# Editing a minibinder against a Bacteroidales AAA-ATPase-like protein

The target was an AAA-ATPase-like domain-containing protein from Bacteroidales, possibly a single domain of it. Its site combined a largely hydrophobic surface of strands and helices with charged flanking loops.

Target sequence: MSNKIYPIGIQNFEKIRNDGYFYIDKTALMYQMVKTGSYYFLSRPRRFGKSLLISTLEAYFQGKKELFEGLAVEKLEKDWIKHPILHLDLNIEKYDTLESLDKILNDNLEYWESQYGTRPSETSFSLRFAGIIQRACEKTGQRVVILVDEYDKPML

Starting binder, 73 residues: EELLEVEEEEGEDEEGRRFRRLKLSSSSKKPPVYAVVPVPSSSSSKRFLEVSLEKDEDGSGWTLSFTFYFDKN

The predicted pose of the binder on its target:
Amino acid sequence: MSNKIYPIGIQNFEKIRNDGYFYIDKTALMYQMVKTGSYYFLSRPRRFGKSLLISTLEAYFQGKKELFEGLAVEKLEKDWIKHPILHLDLNIEKYDTLESLDKILNDNLEYWESQYGTRPSETSFSLRFAGIIQRACEKTGQRVVILVDEYDKPML
Amino acid sequence: EELLEVEEEEGEDEEGRRFRRLKLSSSSKKPPVYAVVPVPSSSSSKRFLEVSLEKDEDGSGWTLSFTFYFDKN
């Protein structure tokens, strides 16, 4: 018991599971939210850390069943479909000008294009985004999951 | 087979916040080629990104919108 490791400051699900940290199993709640939402709008449950929730959903939609061994969702999800994941992380940099926003959008799109390709005709952010989604869907045969990770700012 | 239509705009809301909006639309009733998992802040918190998924008025398709606010106000 004295050598048990608690995940203080660790908010990544895959790291927690691979490195044997203690994990409070909320995966049944996660599964219920996923299966009842038609567009996966999730309010963050109390005591479910935002980063931990996002990384748990990422592992789940990636079909990484092994990370959920012994957790409630293992008995609930039977298919473990591997979805392409587009993770839009807005927490790393602030954007307060059009230029800084366009840089963040371009950086995310370039990353996804390195995985799913690009076409010369995709000359706007919206065209690039749509093309990435279409090619990811074609490559995998699965719906694309877009995970939005935005910094929460408290009121006042 | 599934046709994604796009629209992109820049504007200002009623509070003077500037934004860029990306819209992706499909005219197919089949499930969209994507799913969005937003993690919204509280309704009283200032947001830098608003995401909406709406069905068209006649129920024949979908519009997914990303509104990026870039004014610090």

All structures were computed, and each outcome came from scoring a predicted interface rather than from measurement. Every candidate was compared with the template, the best design up to that point.

## Y34E + L53Q

This candidate scored above the starting binder. Binder Tyr34 had only grazed the target, whereas Glu34 lay against target His83 and Val145, formed a salt bridge with Arg143 and paired its backbone with Val144. Binder Gln53 reached target Tyr39, where leucine had made no lasting contact. Charge pairing plausibly helped, although either edit could have contributed. Both entered the template.

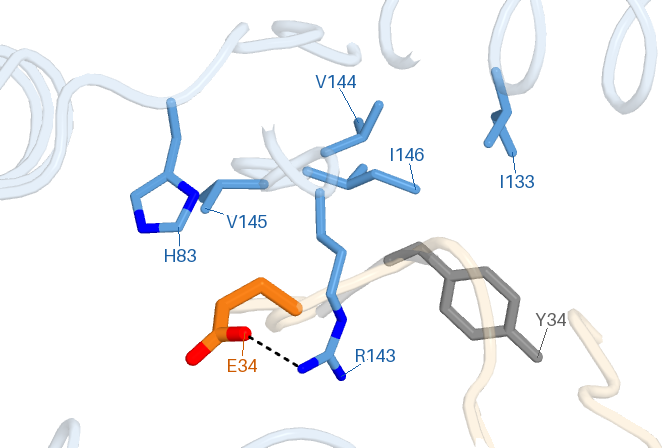
Y34E beside target His83, Arg143 and Val145, with the old side chain gray, the new one orange and target residues blue. In every panel, a dashed line is a polar contact in that particular model; some don't hold up in repeat predictions, and the text doesn't count them.

## L22F + V39L

Predicted affinity was lower. Binder Phe22 extended its contacts from target Phe125 to Leu105 and Ser126. However, binder Leu39 lost valine's contacts with target Lys50 and Ile54 and its backbone bond to Val148. Valine favors strand geometry, and the longer leucine may have disturbed the pairing.

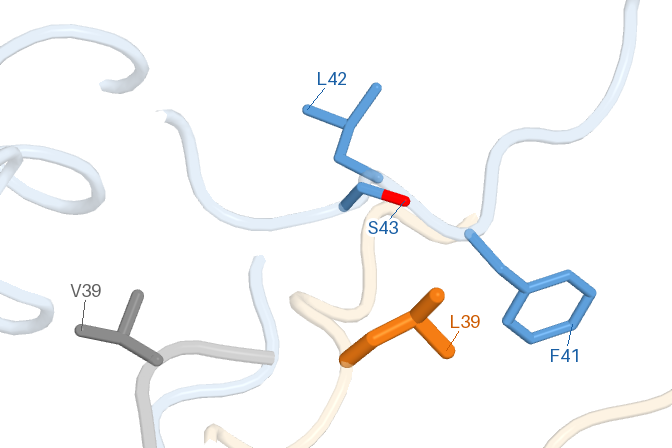
V39L near target Phe41, Leu42 and Ser43, with the old binder laid onto the new pose.

## V51I + K72R

The pair was predicted to destabilize the complex. Binder Ile51 gained contact with target Phe41, while Arg72, near the binder's end, lost lysine's hydrogen bond to the backbone of target Ile92. Binder Phe66 also left target Ile146, so the cost could not be assigned to one site.

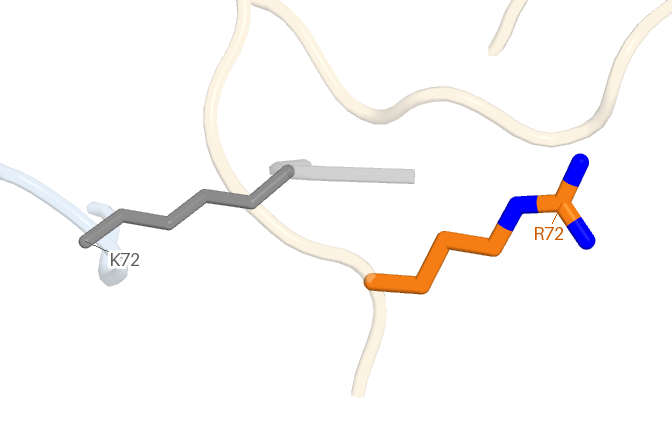
K72R with the old binder laid onto the new pose and no target residue close enough to draw.

## Q53S + F70M

This candidate was a poorer predicted binder. Binder Ser53 touched target Tyr40 instead of Tyr39. Binder Met70 kept phenylalanine's neighbors, target Tyr95 through Leu98 and Leu101. Methionine's flexibility may have carried a cost, but the contacts offered no clear explanation.

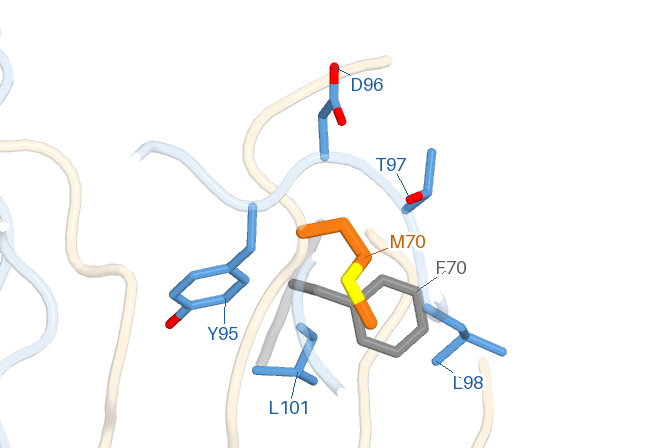
F70M among target Tyr95, Thr97, Leu98 and Leu101.

## L24Y + A35E

The edited binder was predicted to bind more weakly. Binder Tyr24 stayed against target Ala130. Binder Glu35 kept its backbone bond to target Ile146 but placed a carboxylate against Phe61, a nonpolar ring that offers little to a negative charge.

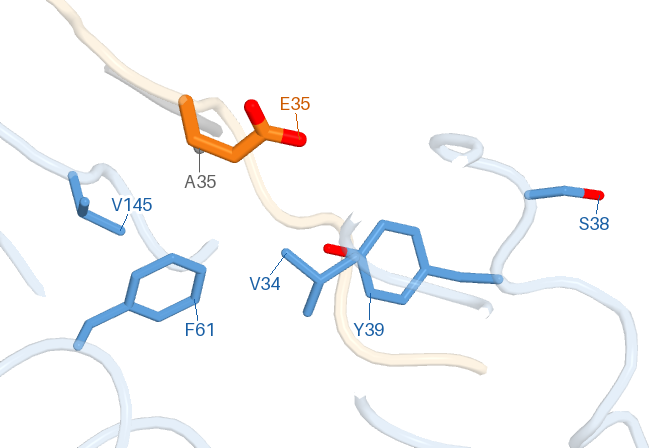
A35E near target Val34, Tyr39 and Phe61.

## L4I + A35K

Predicted affinity was higher. Binder Ile4 retained target Ala130, though not Gln134. Binder Lys35 preserved the strand pairing with target Ile146, lay along target Val34 and hydrogen-bonded to that residue's backbone. Lysine can donate such a bond, unlike alanine or charged glutamate, which may explain the gain. Both edits were carried forward.

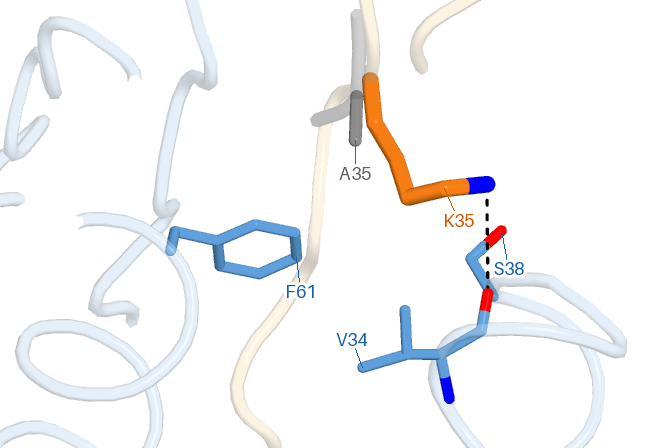
A35K near target Val34, Ser38 and Phe61.

## F48M + K72R

This candidate scored about level with the template, which was retained. Binder Met48 touched target Tyr95, giving up phenylalanine's contact with Ile92 and backbone bond to Glu150. Binder Arg72 again lost the bond to target Ile92, suggesting that this bond was dispensable or was offset elsewhere.

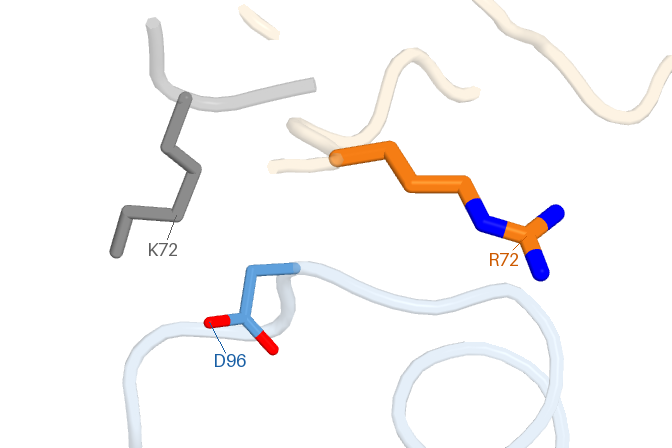
K72R near target Asp96, with the old binder laid onto the new pose.

## E2Y + P32K

These edits scored below the template. Binder Tyr2 lost the backbone bond to target Gln134. Binder Lys32 still paired with target Val144, but moved from Ile133 toward Gln134 and Cys137. Proline's rigid ring may have both covered Ile133 and steadied the loop.

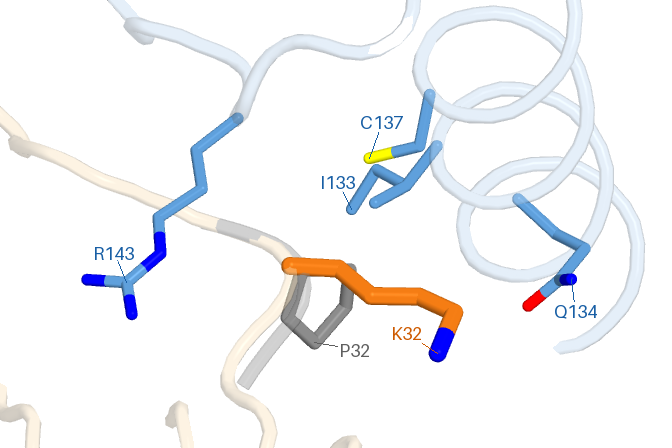
P32K near target Ile133, Gln134 and Cys137.

## E10K + F70L

Together these edits were predicted to stabilize the complex. Binder Lys10, like the glutamate before it, only brushed target Leu98. Binder Leu70 gave up target Tyr95 but kept Asp96, Thr97, Leu98 and Leu101. A compact aliphatic group may have fitted better among the leucines, or the charge reversal may have suited nearby target Asp102. The candidate became the template.

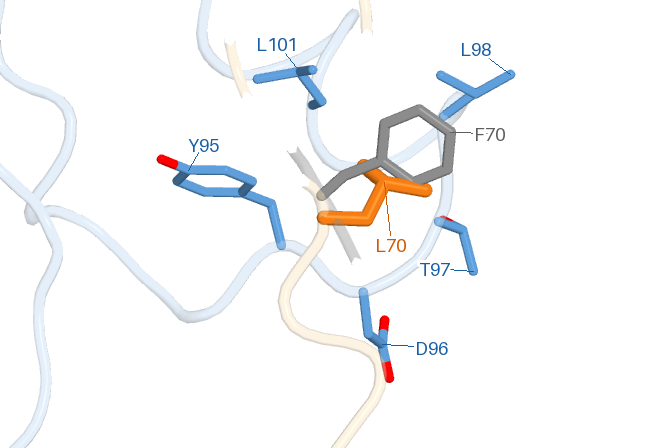
F70L among target Asp96, Thr97, Leu98 and Leu101.

## E1D + R18K

Binding was predicted to be weaker. Binder Asp1 lost a marginal contact with target Glu138, and binder Lys18 no longer rested on target Leu98 as arginine had. Hydrogen bonds from binder Ser41 and Ser45 to target Asp152 also lapsed, an indirect change with no evident cause.

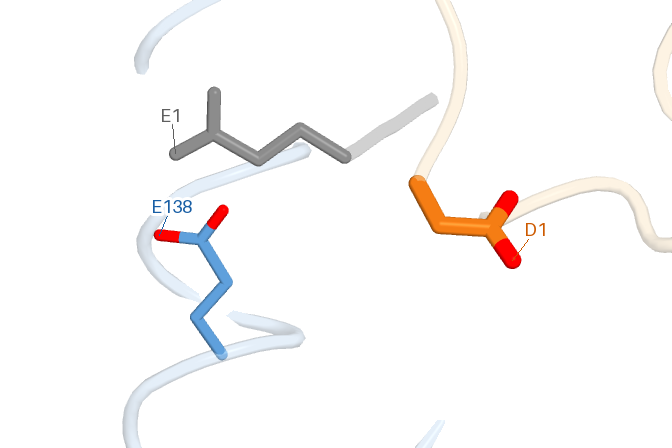
E1D near target Glu138.

## P31V + E34I

This candidate scored far below the template. Binder Val31 stayed as peripheral as proline had been. Binder Ile34 retained glutamate's neighbors and backbone bond but could not form the salt bridge to target Arg143. Filling the space was apparently no substitute for matching the charge.

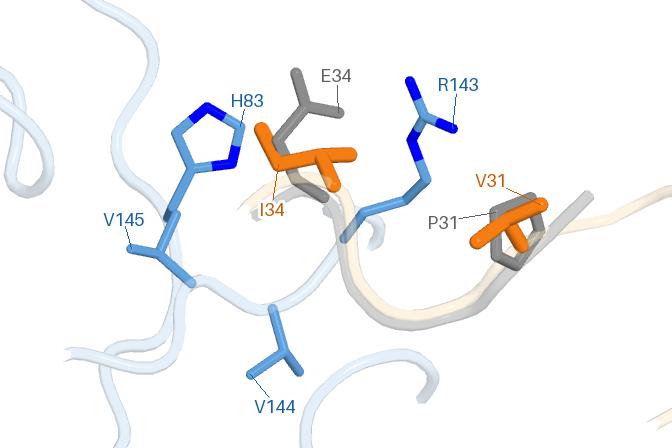
E34I and P31V near target His83, Arg143 and Val145.

## V37I + S43Y

The result was a poorer predicted binder. Binder Ile37 reproduced valine's contacts with target Tyr39, Phe61 and Leu147. Binder Tyr43 spread over target Asp152, Lys153 and Pro154, which serine had not reached. The added bulk may have crowded the loop, whose serine bonds to Asp152 lapsed, although these had also vanished after distant edits.

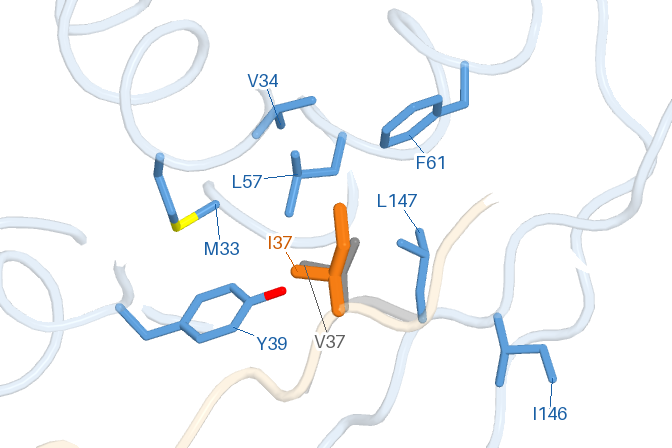
V37I among target Tyr39, Phe61 and Leu147.

## R47Q + D71S

Predicted affinity fell. Neutral binder Gln47 lost arginine's salt bridge with target Glu150. Binder Ser71 still bonded to the backbone of target Tyr95, but lost aspartate's salt bridge with Lys153 and hydrogen bond to Tyr151. Either missing charge could have accounted for the decline.

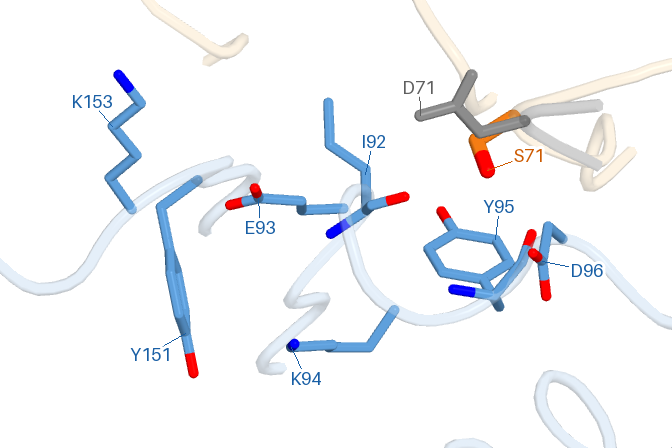
D71S near target Tyr95, Tyr151 and Lys153.

## E1L + Y69W

This pair scored below the template. Binder Leu1 gained contact with target Gln134, while binder Trp69, like tyrosine, merely skimmed target Tyr95. The extra hydrophobic surface brought no net benefit, and the local contacts did not explain the drop.

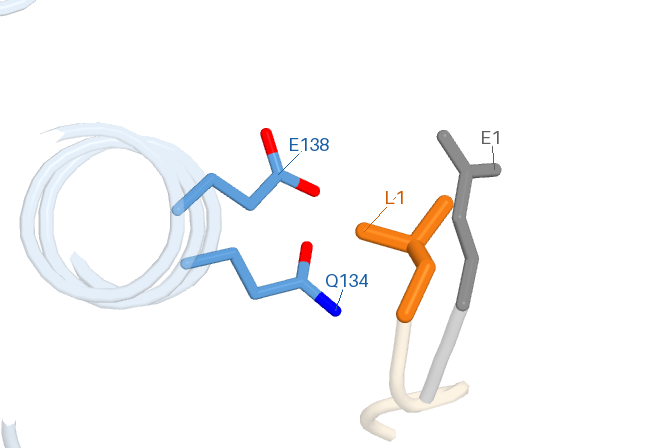
E1L near target Gln134 and Glu138.

## V36F + R47I

These edits were predicted to destabilize the complex greatly. Binder Phe36 found no partner beyond target Ile146, which valine already touched. Binder Ile47 exchanged the salt bridge with target Glu150 for glancing contacts around Leu90 and Tyr95. The lost charge pair was a likely cost, perhaps compounded by an oversized ring on the strand.

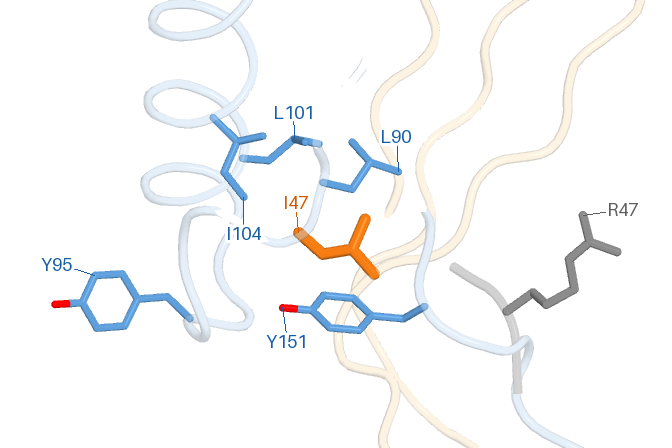
R47I near target Leu90, Tyr95 and Leu101, with the old binder laid onto the new pose.

## R20D + R47K

Predicted affinity was much lower, and the binder shifted on the target. Binder Arg20 had lain against target Leu101 and Phe125 and formed a salt bridge with Asp102; Asp20, short and like-charged, bonded to Ser126 instead. Binder Lys47 lost the bridge to target Glu150 despite staying positive, hinting that arginine's reach and geometry mattered.

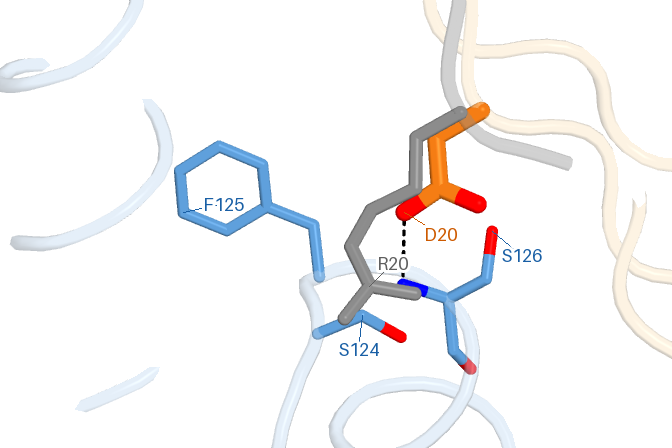
R20D near target Ser124, Phe125 and Ser126, with the old binder laid onto the new pose.

## K46Y + L70Q

The candidate was predicted to bind far more weakly. Binder Tyr46 lost lysine's contacts with target Lys153 and Met155, including a backbone bond. Binder Gln70 kept only a faint contact with target Leu98, consistent with a polar amide being ill suited to leucine's hydrophobic niche.

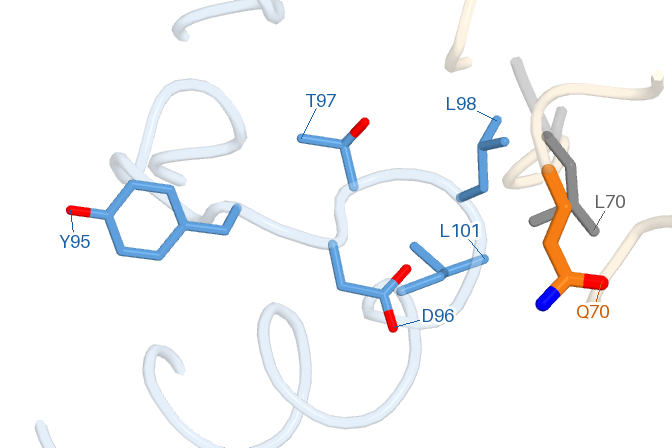
L70Q near target Thr97, Leu98 and Leu101.

## E8Y + R18K

This combination was a poorer predicted binder. Binder Glu8 had accepted hydrogen bonds from target Ser124, Ser126 and the neighboring backbone. Tyr8 lay against Ser124 and Phe125 without those bonds. Binder Lys18 kept target Leu98 this time, making the missing carboxylate the likelier cause.

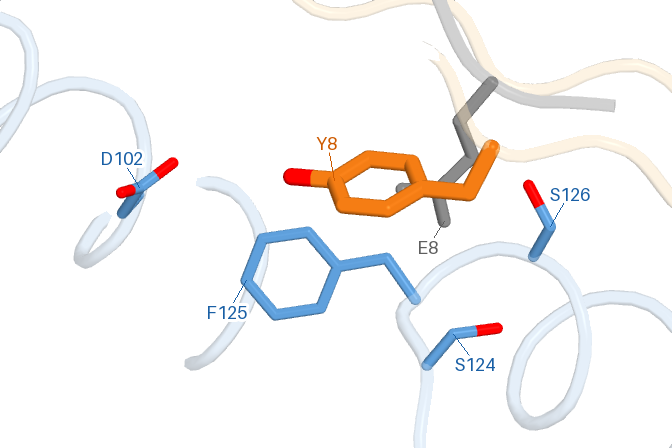
E8Y near target Ser124, Phe125 and Ser126.

## E34I + F68I

These edits scored far below the template. Binder Ile34 again lacked the salt bridge to target Arg143. Binder Ile68 kept target Leu90, Leu101 and Leu105 but traded Leu88 for Tyr95, perhaps underfilling the pocket. The repeated large decline with E34I implicated the charge, though that edit was never tested alone.

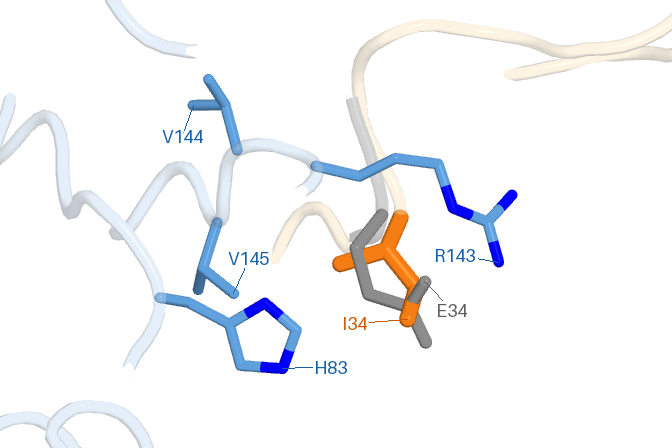
E34I near target His83, Arg143 and Val145.

## The final design

The best design carried Y34E + L53Q, L4I + A35K and E10K + F70L. It scored far above the starting binder, and its interface was predicted with confidence.

Final sequence: EELIEVEEEKGEDEEGRRFRRLKLSSSSKKPPVEKVVPVPSSSSSKRFLEVSQEKDEDGSGWTLSFTFYLDKN

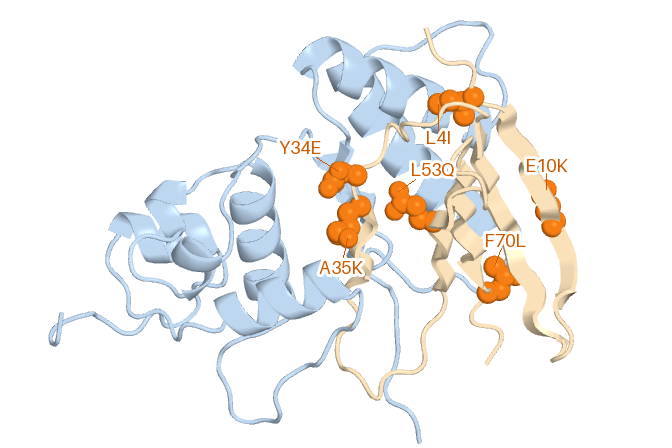
The final complex, with the target pale blue, the binder pale orange and side chains that differ from the start as orange spheres.

## What the target wanted

Because edits came in pairs, individual preferences remained inferences. The predictions favored a binder strand paired with the target backbone from Val144 to Glu150, with Pro32 leading into it, compact valines at 36, 37 and 39, and Lys35 reaching target Val34. They also favored binder Phe68 and Leu70 against the target's leucine-rich surface.

Around this core, the preferred charges matched specific partners: binder Glu34 with target Arg143, binder Arg20 with target Asp102, binder Arg47 with target Glu150, and binder Asp71 with target Lys153. Binder Glu8 supplied a carboxylate for the target backbone at Phe125 and Ser126, while binder Lys46 held the loop at target Lys153.

The predictions disfavored removing those charges, enlarging the strand valines, placing an acid at binder position 35 or a polar group at 70, and adding aromatic bulk at the margins.